Tuning a minibinder for STN1

The target is CST complex subunit STN1 from the grass family, Poaceae.

Target sequence: MDSLHLVHVKLLAADLLSLASRHTSPPSFARCGRTVARAEVVGVVVSRDRREKFLRFLVDDGTGCVPCILWLNHQYLNANDSSSRASDSDPTAEMALKMSELVSLGTLLRVRGRIVLYRGAIQIAVRDVVLEKDPNVEVLHWLQCVHMAKECYDLQPPSA

Starting minibinder: MKDIEDLSREELLEEFFERVEKFRERYGSRSGDGFVRRLKEKFKEDPERGYDLAYELVKVFREL

This is the structural model for those sequences.
Amino acid sequence: MDSLHLVHVKLLAADLLSLASRHTSPPSFARCGRTVARAEVVGVVVSRDRREKFLRFLVDDGTGCVPCILWLNHQYLNANDSSSRASDSDPTAEMALKMSELVSLGTLLRVRGRIVLYRGAIQIAVRDVVLEKDPNVEVLHWLQCVHMAKECYDLQPPSA
Amino acid sequence: MKDIEDLSREELLEEFFERVEKFRERYGSRSGDGFVRRLKEKFKEDPERGYDLAYELVKVFREL
Repeated sequence: MDSLHLVHVKLLAADLLSLASRHTSPPSFARCGRTVARAEVVGVVVSRDRREKFLRFLVDDGTGCVPCILWLNHQYLNANDSSSRASDSDPTAEMALKMSELVSLGTLLRVRGRIVLYRGAIQIAVRDVVLEKDPNVEVLHWLQCVHMAKECYDLQPPSA
Repeated sequence: MKDIEDLSREELLEEFFERVEKFRERYGSRSGDGFVRRLKEKFKEDPERGYDLAYELVKVFREL
């Protein structure tokens, strides 16, 4: 088994939202011919919408806005997600509530989670949220993402 | 194009913002203008650390 299924890949929003979808069960995603199952993004919360079952928010990292969904109860994942059973990486209800309190407009967050499709659109099913104290983390994340993606840019020239 | 070591701090930051904007344009308008304003505020808050990161990012961008 390839350990890439367990790794949160650092991605800019533009790269995440452009991932090639494989129509498998469950859906999988690829970048430069490599499977990408989990993502880590860093950016500022620019919208949030709290509902009974979930908190949905957008994270803006300068290259795009990543939709993130934080399920507020583990039972909601099992009842409302057409994918398989709840993942080991999904938060408990207690963890989800604590994390939901970190998600405020204008805050800089690191978000990690599973890459999922919802109505044909890519989003992150949140595993964890970290409030980033150092405002330079946003630029550092950019550096890490661009540095890691350099091989992809060399192998995937713009196509007509 | 000057070697990166020869850039003044002002010249480095000009190139940094130019390359960040050029990179964003590659993917279209997927993000609002608030990002550039946030970066400028960050450089005011911690200029030495911001400069160091900008330097490294420009190095990587020059190789793309």

All the structures and binding effects here come from computation, not measurement.

1. Compared with the starting design, p.Arg49Tyr is predicted to reduce affinity for the target. Arg49, in the binder's third helix, forms a salt bridge with the target's Asp134 and rests against its Asn136. Tyrosine has no positive charge to offer that acidic loop, a plausible cost, though the mutant's placement is too uncertain to read contacts from.

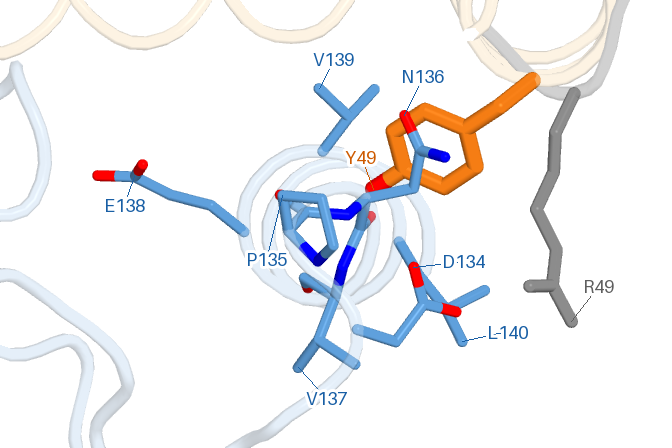
Mutation p.Arg49Tyr laid onto the earlier pose near target Asp134 and Asn136, with the old side chain gray, the new one orange and target residues blue. Here and below, any dashes link polar atoms that lie close in one sampled model; a bond that most other predictions lack is treated as absent in the text.

2. As a variant of the starting design, p.Gly32Ser is a much stronger predicted binder. Gly32, in the loop after the binder's first helix, only grazes the target's Asp60. Serine hydrogen-bonds to it through both backbone and side chain, probably anchoring the loop. Elsewhere, binder Glu45 now meets target Pro135, and the backbone of binder Asp46 bonds to target Asn136. This becomes the best design so far.

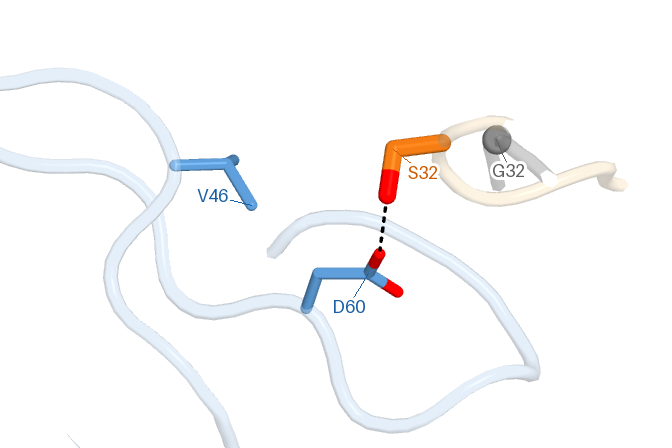
Mutation p.Gly32Ser with target Val46 and Asp60.

3. The short version for p.Leu57Met: likely much worse binding. From the binder's third helix, Leu57 sits against Trp142, Leu143 and Val146 on a target helix. Methionine keeps Trp142 and Leu143 but loses Val146, suggesting that branched leucine fills this hydrophobic patch better than a slender, flexible chain. Leucine stays.

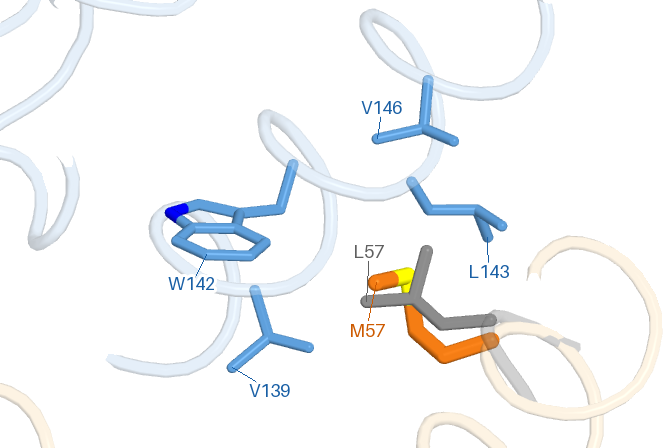
Mutation p.Leu57Met with target Trp142, Leu143 and Val146.

4. Predicted affinity for the p.Leu39Ile and p.Val60Ile double mutant drops sharply. In the binder's second helix, position 39 adds target Glu138 to its contact with Val139. In the third, position 60 spreads from target Val146 to Leu143 and His147. Binder Tyr27 also gains a hydrogen bond to target Asp15, but binder Glu45 and Asp46 lose their contacts. Touching more residues need not mean fitting better, and neither mutation can be blamed alone.

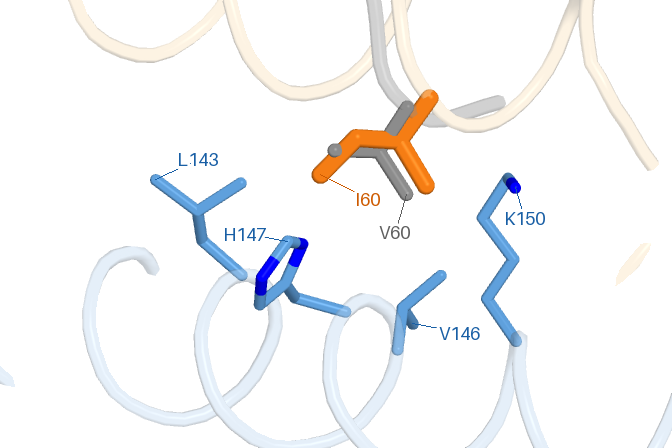
Mutation p.Val60Ile with target Leu143, Val146 and His147.

5. Compared with the best design so far, p.Lys42Gln is predicted to weaken binding. Lys42, in the binder's second helix, lies against target Pro135. Glutamine keeps that contact and adds hydrogen bonds to the Pro135 backbone and target Glu138, while binder Glu45 and Asp46 lose their hold. Giving up a positive charge near an acidic stretch of the target may outweigh the new bonds.

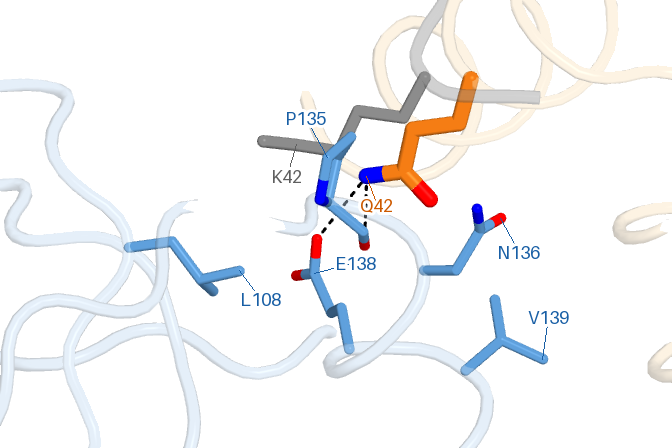
Mutation p.Lys42Gln with target Pro135 and Glu138.

6. The mutant combining p.Phe35Tyr and p.Phe43Leu is a far weaker binder in the prediction. Both positions lie in the binder's second helix, where Phe35 nestles against target Asp61, Gly62 and Trp142, and Phe43 against Val139. No reliable binding arrangement emerges for the mutant. An added hydroxyl at 35 or lost bulk at 43 could be responsible, or both.

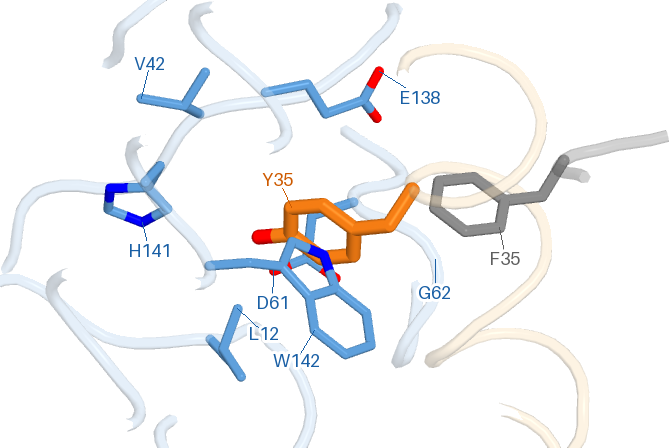
Mutation p.Phe35Tyr laid onto the earlier pose near target Asp61, Gly62 and Trp142.

7. For p.Glu45Lys, expect much worse binding. Glu45, late in the binder's second helix, leans on target Pro135. Lysine finds no lasting partner, and the neighboring backbone bond from binder Asp46 to target Asn136 disappears. Adding positive charge near the target's acidic residues is apparently not enough, and the reversal may unsettle this end of the helix.

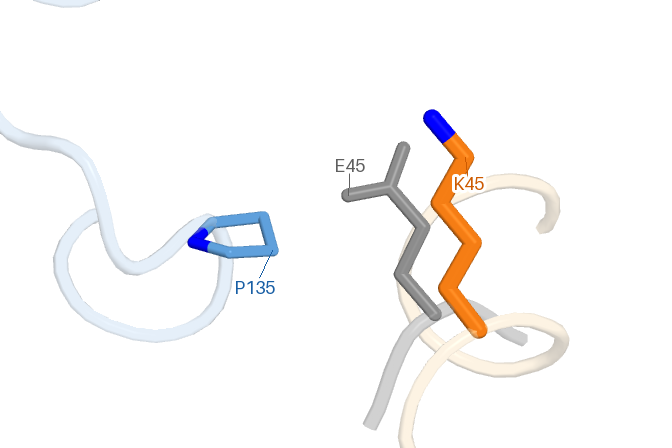
Mutation p.Glu45Lys with target Pro135.

8. Predicted affinity for the p.Phe16Tyr mutant falls steeply. Either ring reaches target Val139 from the binder's first helix, but with tyrosine the binder shifts position. Binder Val20 and Phe35 pick up Val139 and Tyr27 meets target Thr63, while binder Phe23 leaves target Leu12 and Arg24 leaves target Gly62. The hydroxyl may be hard to accommodate in the original arrangement.

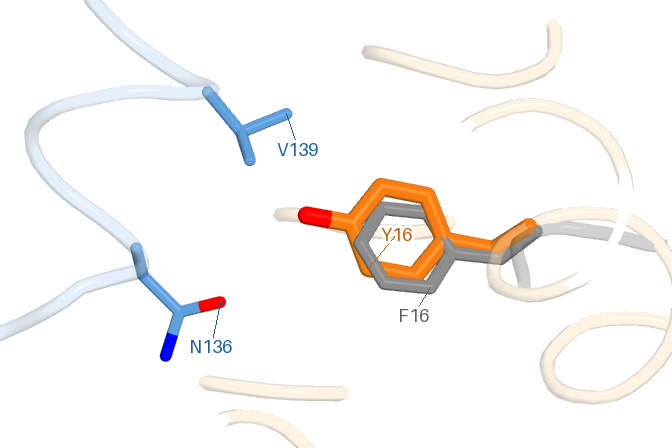
Mutation p.Phe16Tyr near target Asn136 and Val139, with the old binder laid onto the new pose.

9. Together, p.Phe23Tyr and p.Gly50Asn are predicted to reduce affinity greatly. Phe23, in the binder's first helix, contacts target Leu12, Thr63, Trp142, Val146 and Tyr153. Tyrosine trades Tyr153 for a hydrogen bond to target Asp15. In the third helix, Asn50 bonds to target Asn136, which glycine scarcely reached. However, binder Ser31, Glu45 and Asp46 lose contacts, and this pair alone cannot show which mutation is at fault.

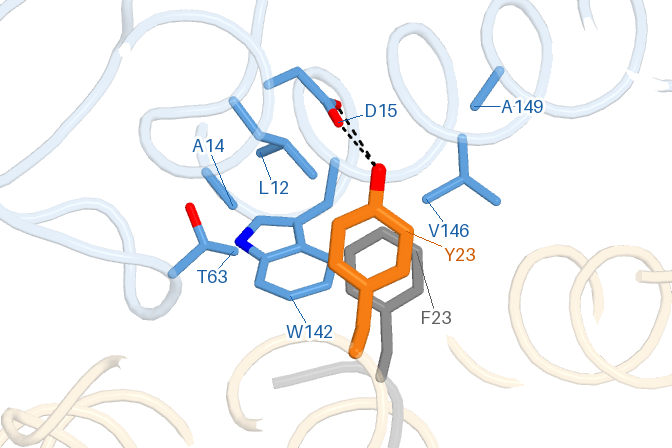
Mutation p.Phe23Tyr with target Leu12, Asp15 and Trp142.

10. As a variant of the best design so far, p.Phe23Tyr alone is a much weaker predicted binder. The hydrogen bond to target Asp15 appears again, but the ring loses target Val146 and Tyr153, binder Arg24 loses target Trp142, and binder Glu45 and Asp46 disengage. This mutation suffices for a large loss, perhaps because the largely hydrophobic site accepts a hydroxyl poorly.

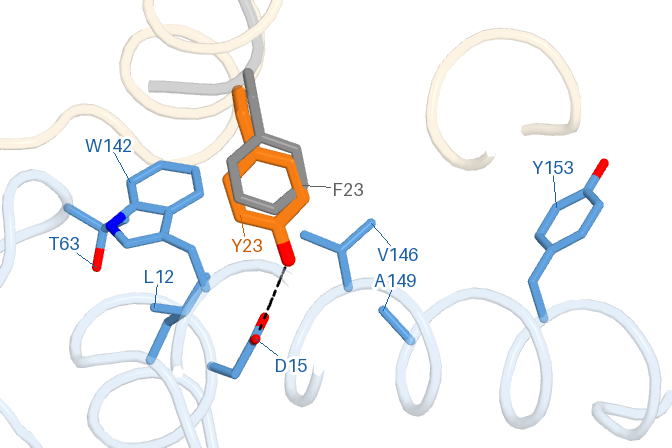
Mutation p.Phe23Tyr with target Asp15, Val146 and Tyr153.

11. The short version for p.Val20Tyr: binding is likely far worse. Val20, in the binder's first helix, fits against target Trp142. The mutant cannot be placed with confidence, so crowding is only an inference, but tyrosine is much larger than valine and several other binder side chains already surround that tryptophan.

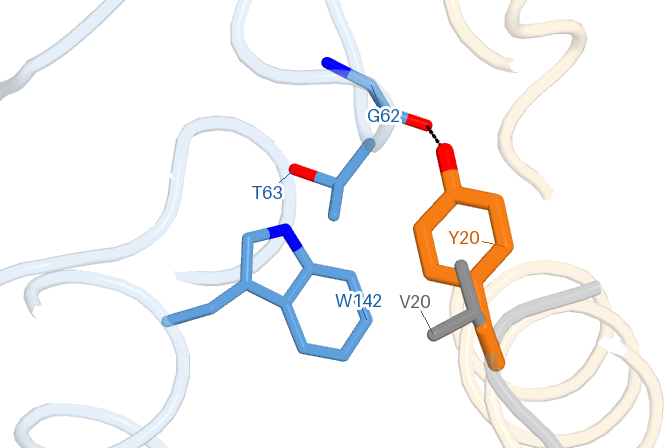
Mutation p.Val20Tyr with target Gly62, Thr63 and Trp142.

12. Predicted affinity for the mutant with p.Tyr27Met and p.Glu56Gln goes up. At the end of the binder's first helix, Tyr27 lies against target Tyr153 and Pro157, whereas methionine settles on Ala14. In the third helix, Gln56 keeps glutamate's contact with target Leu143. Binder Phe23 loses target Thr63, and binder Leu64 loses Tyr153. A flexible hydrophobic chain at 27 or a neutral one beside Leu143 might help, but their effects cannot be separated. Both carry forward, with Ser32, in the new best design so far.

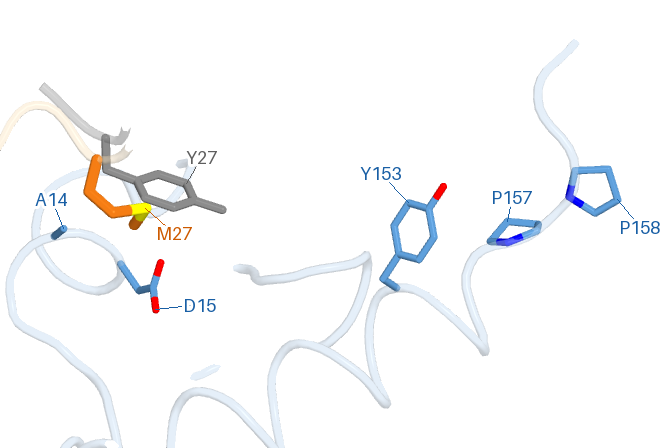
Mutation p.Tyr27Met with target Ala14, Tyr153 and Pro157.

13. Compared with that design, p.Phe23Tyr with p.Ser31Thr is predicted to lower affinity substantially. Tyr23 keeps target Leu12 and Trp142, adding Thr63 and a hydrogen bond to Asp15. In the binder's loop, Ser31 bonds to the target's Gly62 backbone and touches Gly64, whereas threonine makes no stable contact. Binder Ser29 also lets go, and a new salt bridge from binder Arg26 to target Asp15 does not rescue the mutant. Threonine's own share of the loss is unclear.

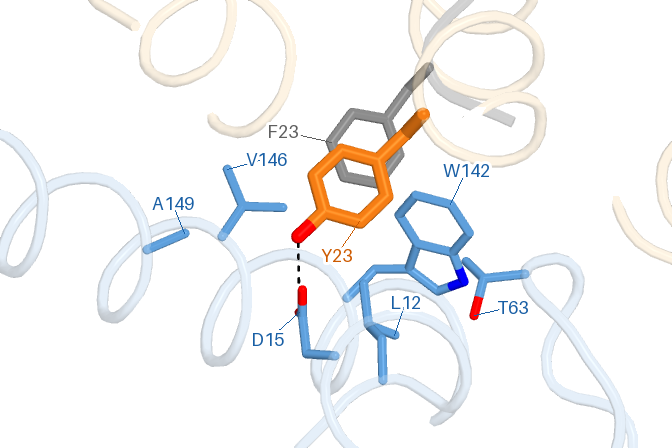
Mutation p.Phe23Tyr with target Leu12, Asp15, Thr63 and Trp142.

14. On its own in this newer background, p.Phe23Tyr is a far weaker predicted binder. The ring retains target Leu12 and Trp142 and adds Val146, this time without bonding to Asp15. Binder Val60 gains target His147, but Ser31 loses its grip on target Gly62 and Gly64. With or without a partner for the hydroxyl, tyrosine seems to disturb contacts elsewhere.

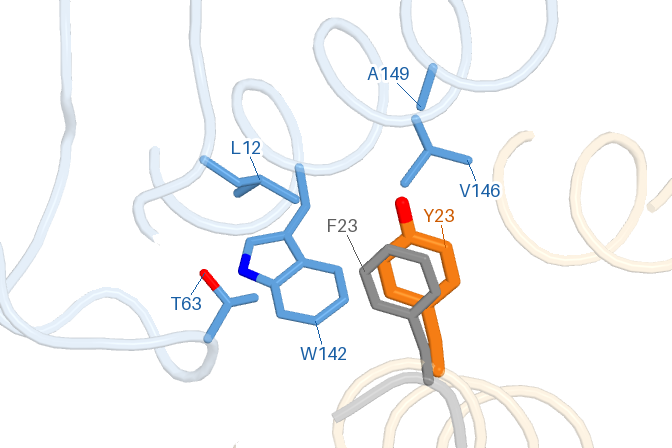
Mutation p.Phe23Tyr with target Leu12, Trp142 and Val146.

15. For p.Leu57Met in the newer background, worse binding is likely. Methionine again holds target Trp142 and Leu143 but misses Val146. Binder Phe23 now reaches that valine, evidently without making up the difference. The repeated loss supports the idea that leucine's shape matters here.

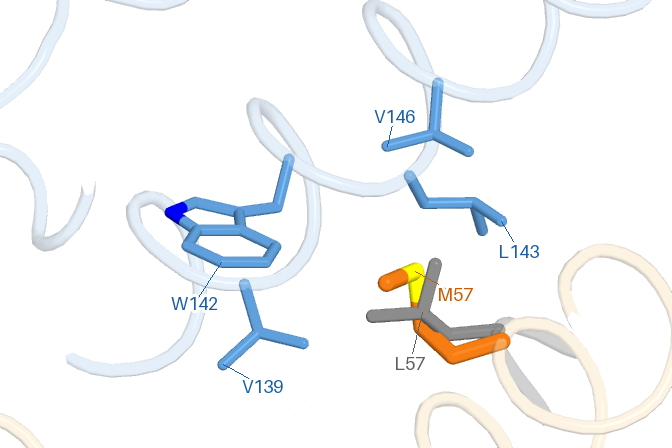
Mutation p.Leu57Met with target Trp142, Leu143 and Val146.

16. Predicted affinity for p.Lys42Gln, made on the same design, goes down. Glutamine stays against target Pro135 and adds a hydrogen bond to its backbone. No contact is lost, so the contacts do not explain the decline, though the missing positive charge would fit both glutamine mutants.

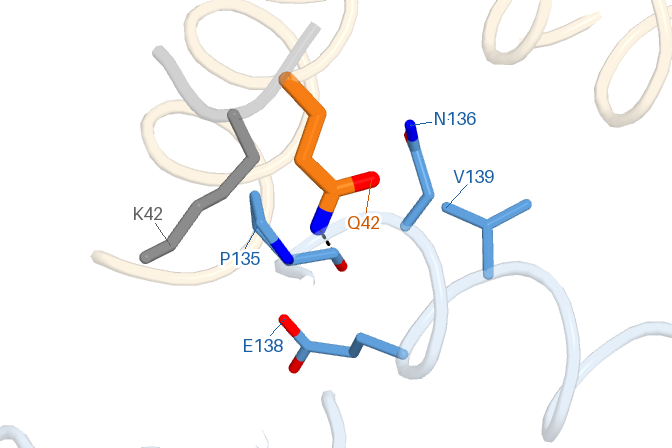
Mutation p.Lys42Gln with target Pro135, Asn136 and Glu138.

17. Relative to the best design so far, p.Asp46Glu is predicted to reduce affinity sharply. Asp46, in the loop between the binder's second and third helices, bonds through its backbone to target Asn136 despite sitting near the similarly charged Asp134. Glutamate hardly reaches Asn136, and binder Glu45 loses target Pro135. Since the charge is unchanged, the shorter side chain probably helps shape this turn.

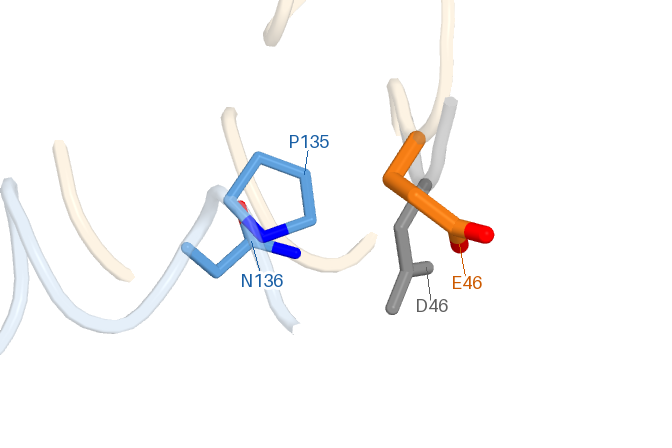
Mutation p.Asp46Glu with target Pro135 and Asn136.

18. As a variant of the best design so far, p.Leu53Ile is a much weaker predicted binder. Leu53, in the binder's third helix, covers target Asn136, Val139 and Leu140. Isoleucine keeps Val139 and Leu140 but exchanges Asn136 for Leu143. Branching closer to the backbone seems to put the same bulk in a less useful place.

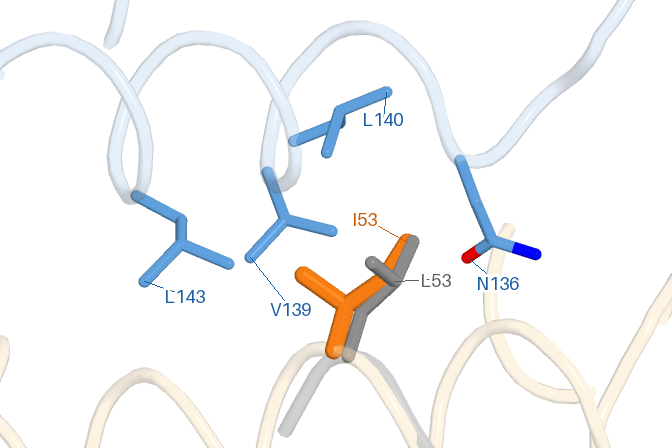
Mutation p.Leu53Ile with target Asn136, Val139, Leu140 and Leu143.

The best design overall is mutant 12, carrying p.Tyr27Met, p.Gly32Ser and p.Glu56Gln. It has a confidently modelled interface and is predicted to bind far better than the starting design.

Final sequence: MKDIEDLSREELLEEFFERVEKFRERMGSRSSDGFVRRLKEKFKEDPERGYDLAYQLVKVFREL

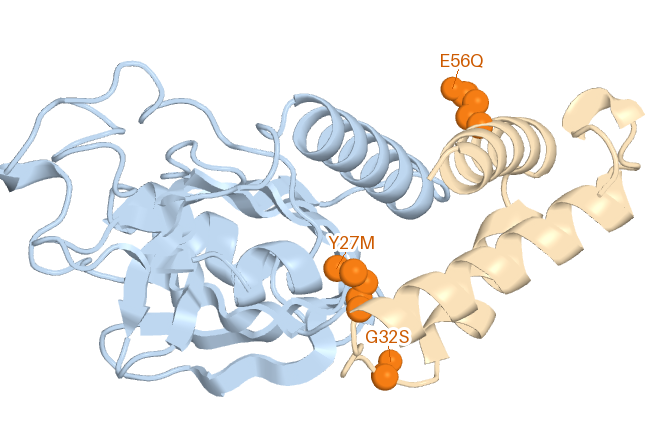
The final complex, with the target pale blue, the binder pale orange and side chains that differ from the start as orange spheres.

So what does STN1 want? The predictions favor closely fitted hydrophobic side chains along the target helix bearing Val139, Trp142, Leu143 and Val146. On the binder, that means phenylalanine at 16 and 23, compact valine at 20 and leucine at 53 and 57. Phe35, Leu39, Val60 and Phe61 complete this surface, though none was changed alone.

Around that core, the predictions favor precisely placed polar groups. Binder Ser32 bonds to target Asp60, and Arg24, Ser29 and Ser31 hold the target's Gly62 backbone. Binder Arg38, Arg49 and Glu63 pair with target Glu138, Asp134 and Lys150, respectively. Near target Pro135 and Asn136, the binder is modelled to do best keeping Lys42, Glu45 and Asp46, while Met27 and Gln56 are supported only as a pair.

The predictions argue against tyrosine at 16, 20, 23 or 49, against reshaping the core leucines at 53 and 57, and against removing the charge at 42, reversing it at 45 or lengthening the side chain at 46. A new hydrogen bond is no guarantee of better predicted binding, especially when established contacts slip as it forms.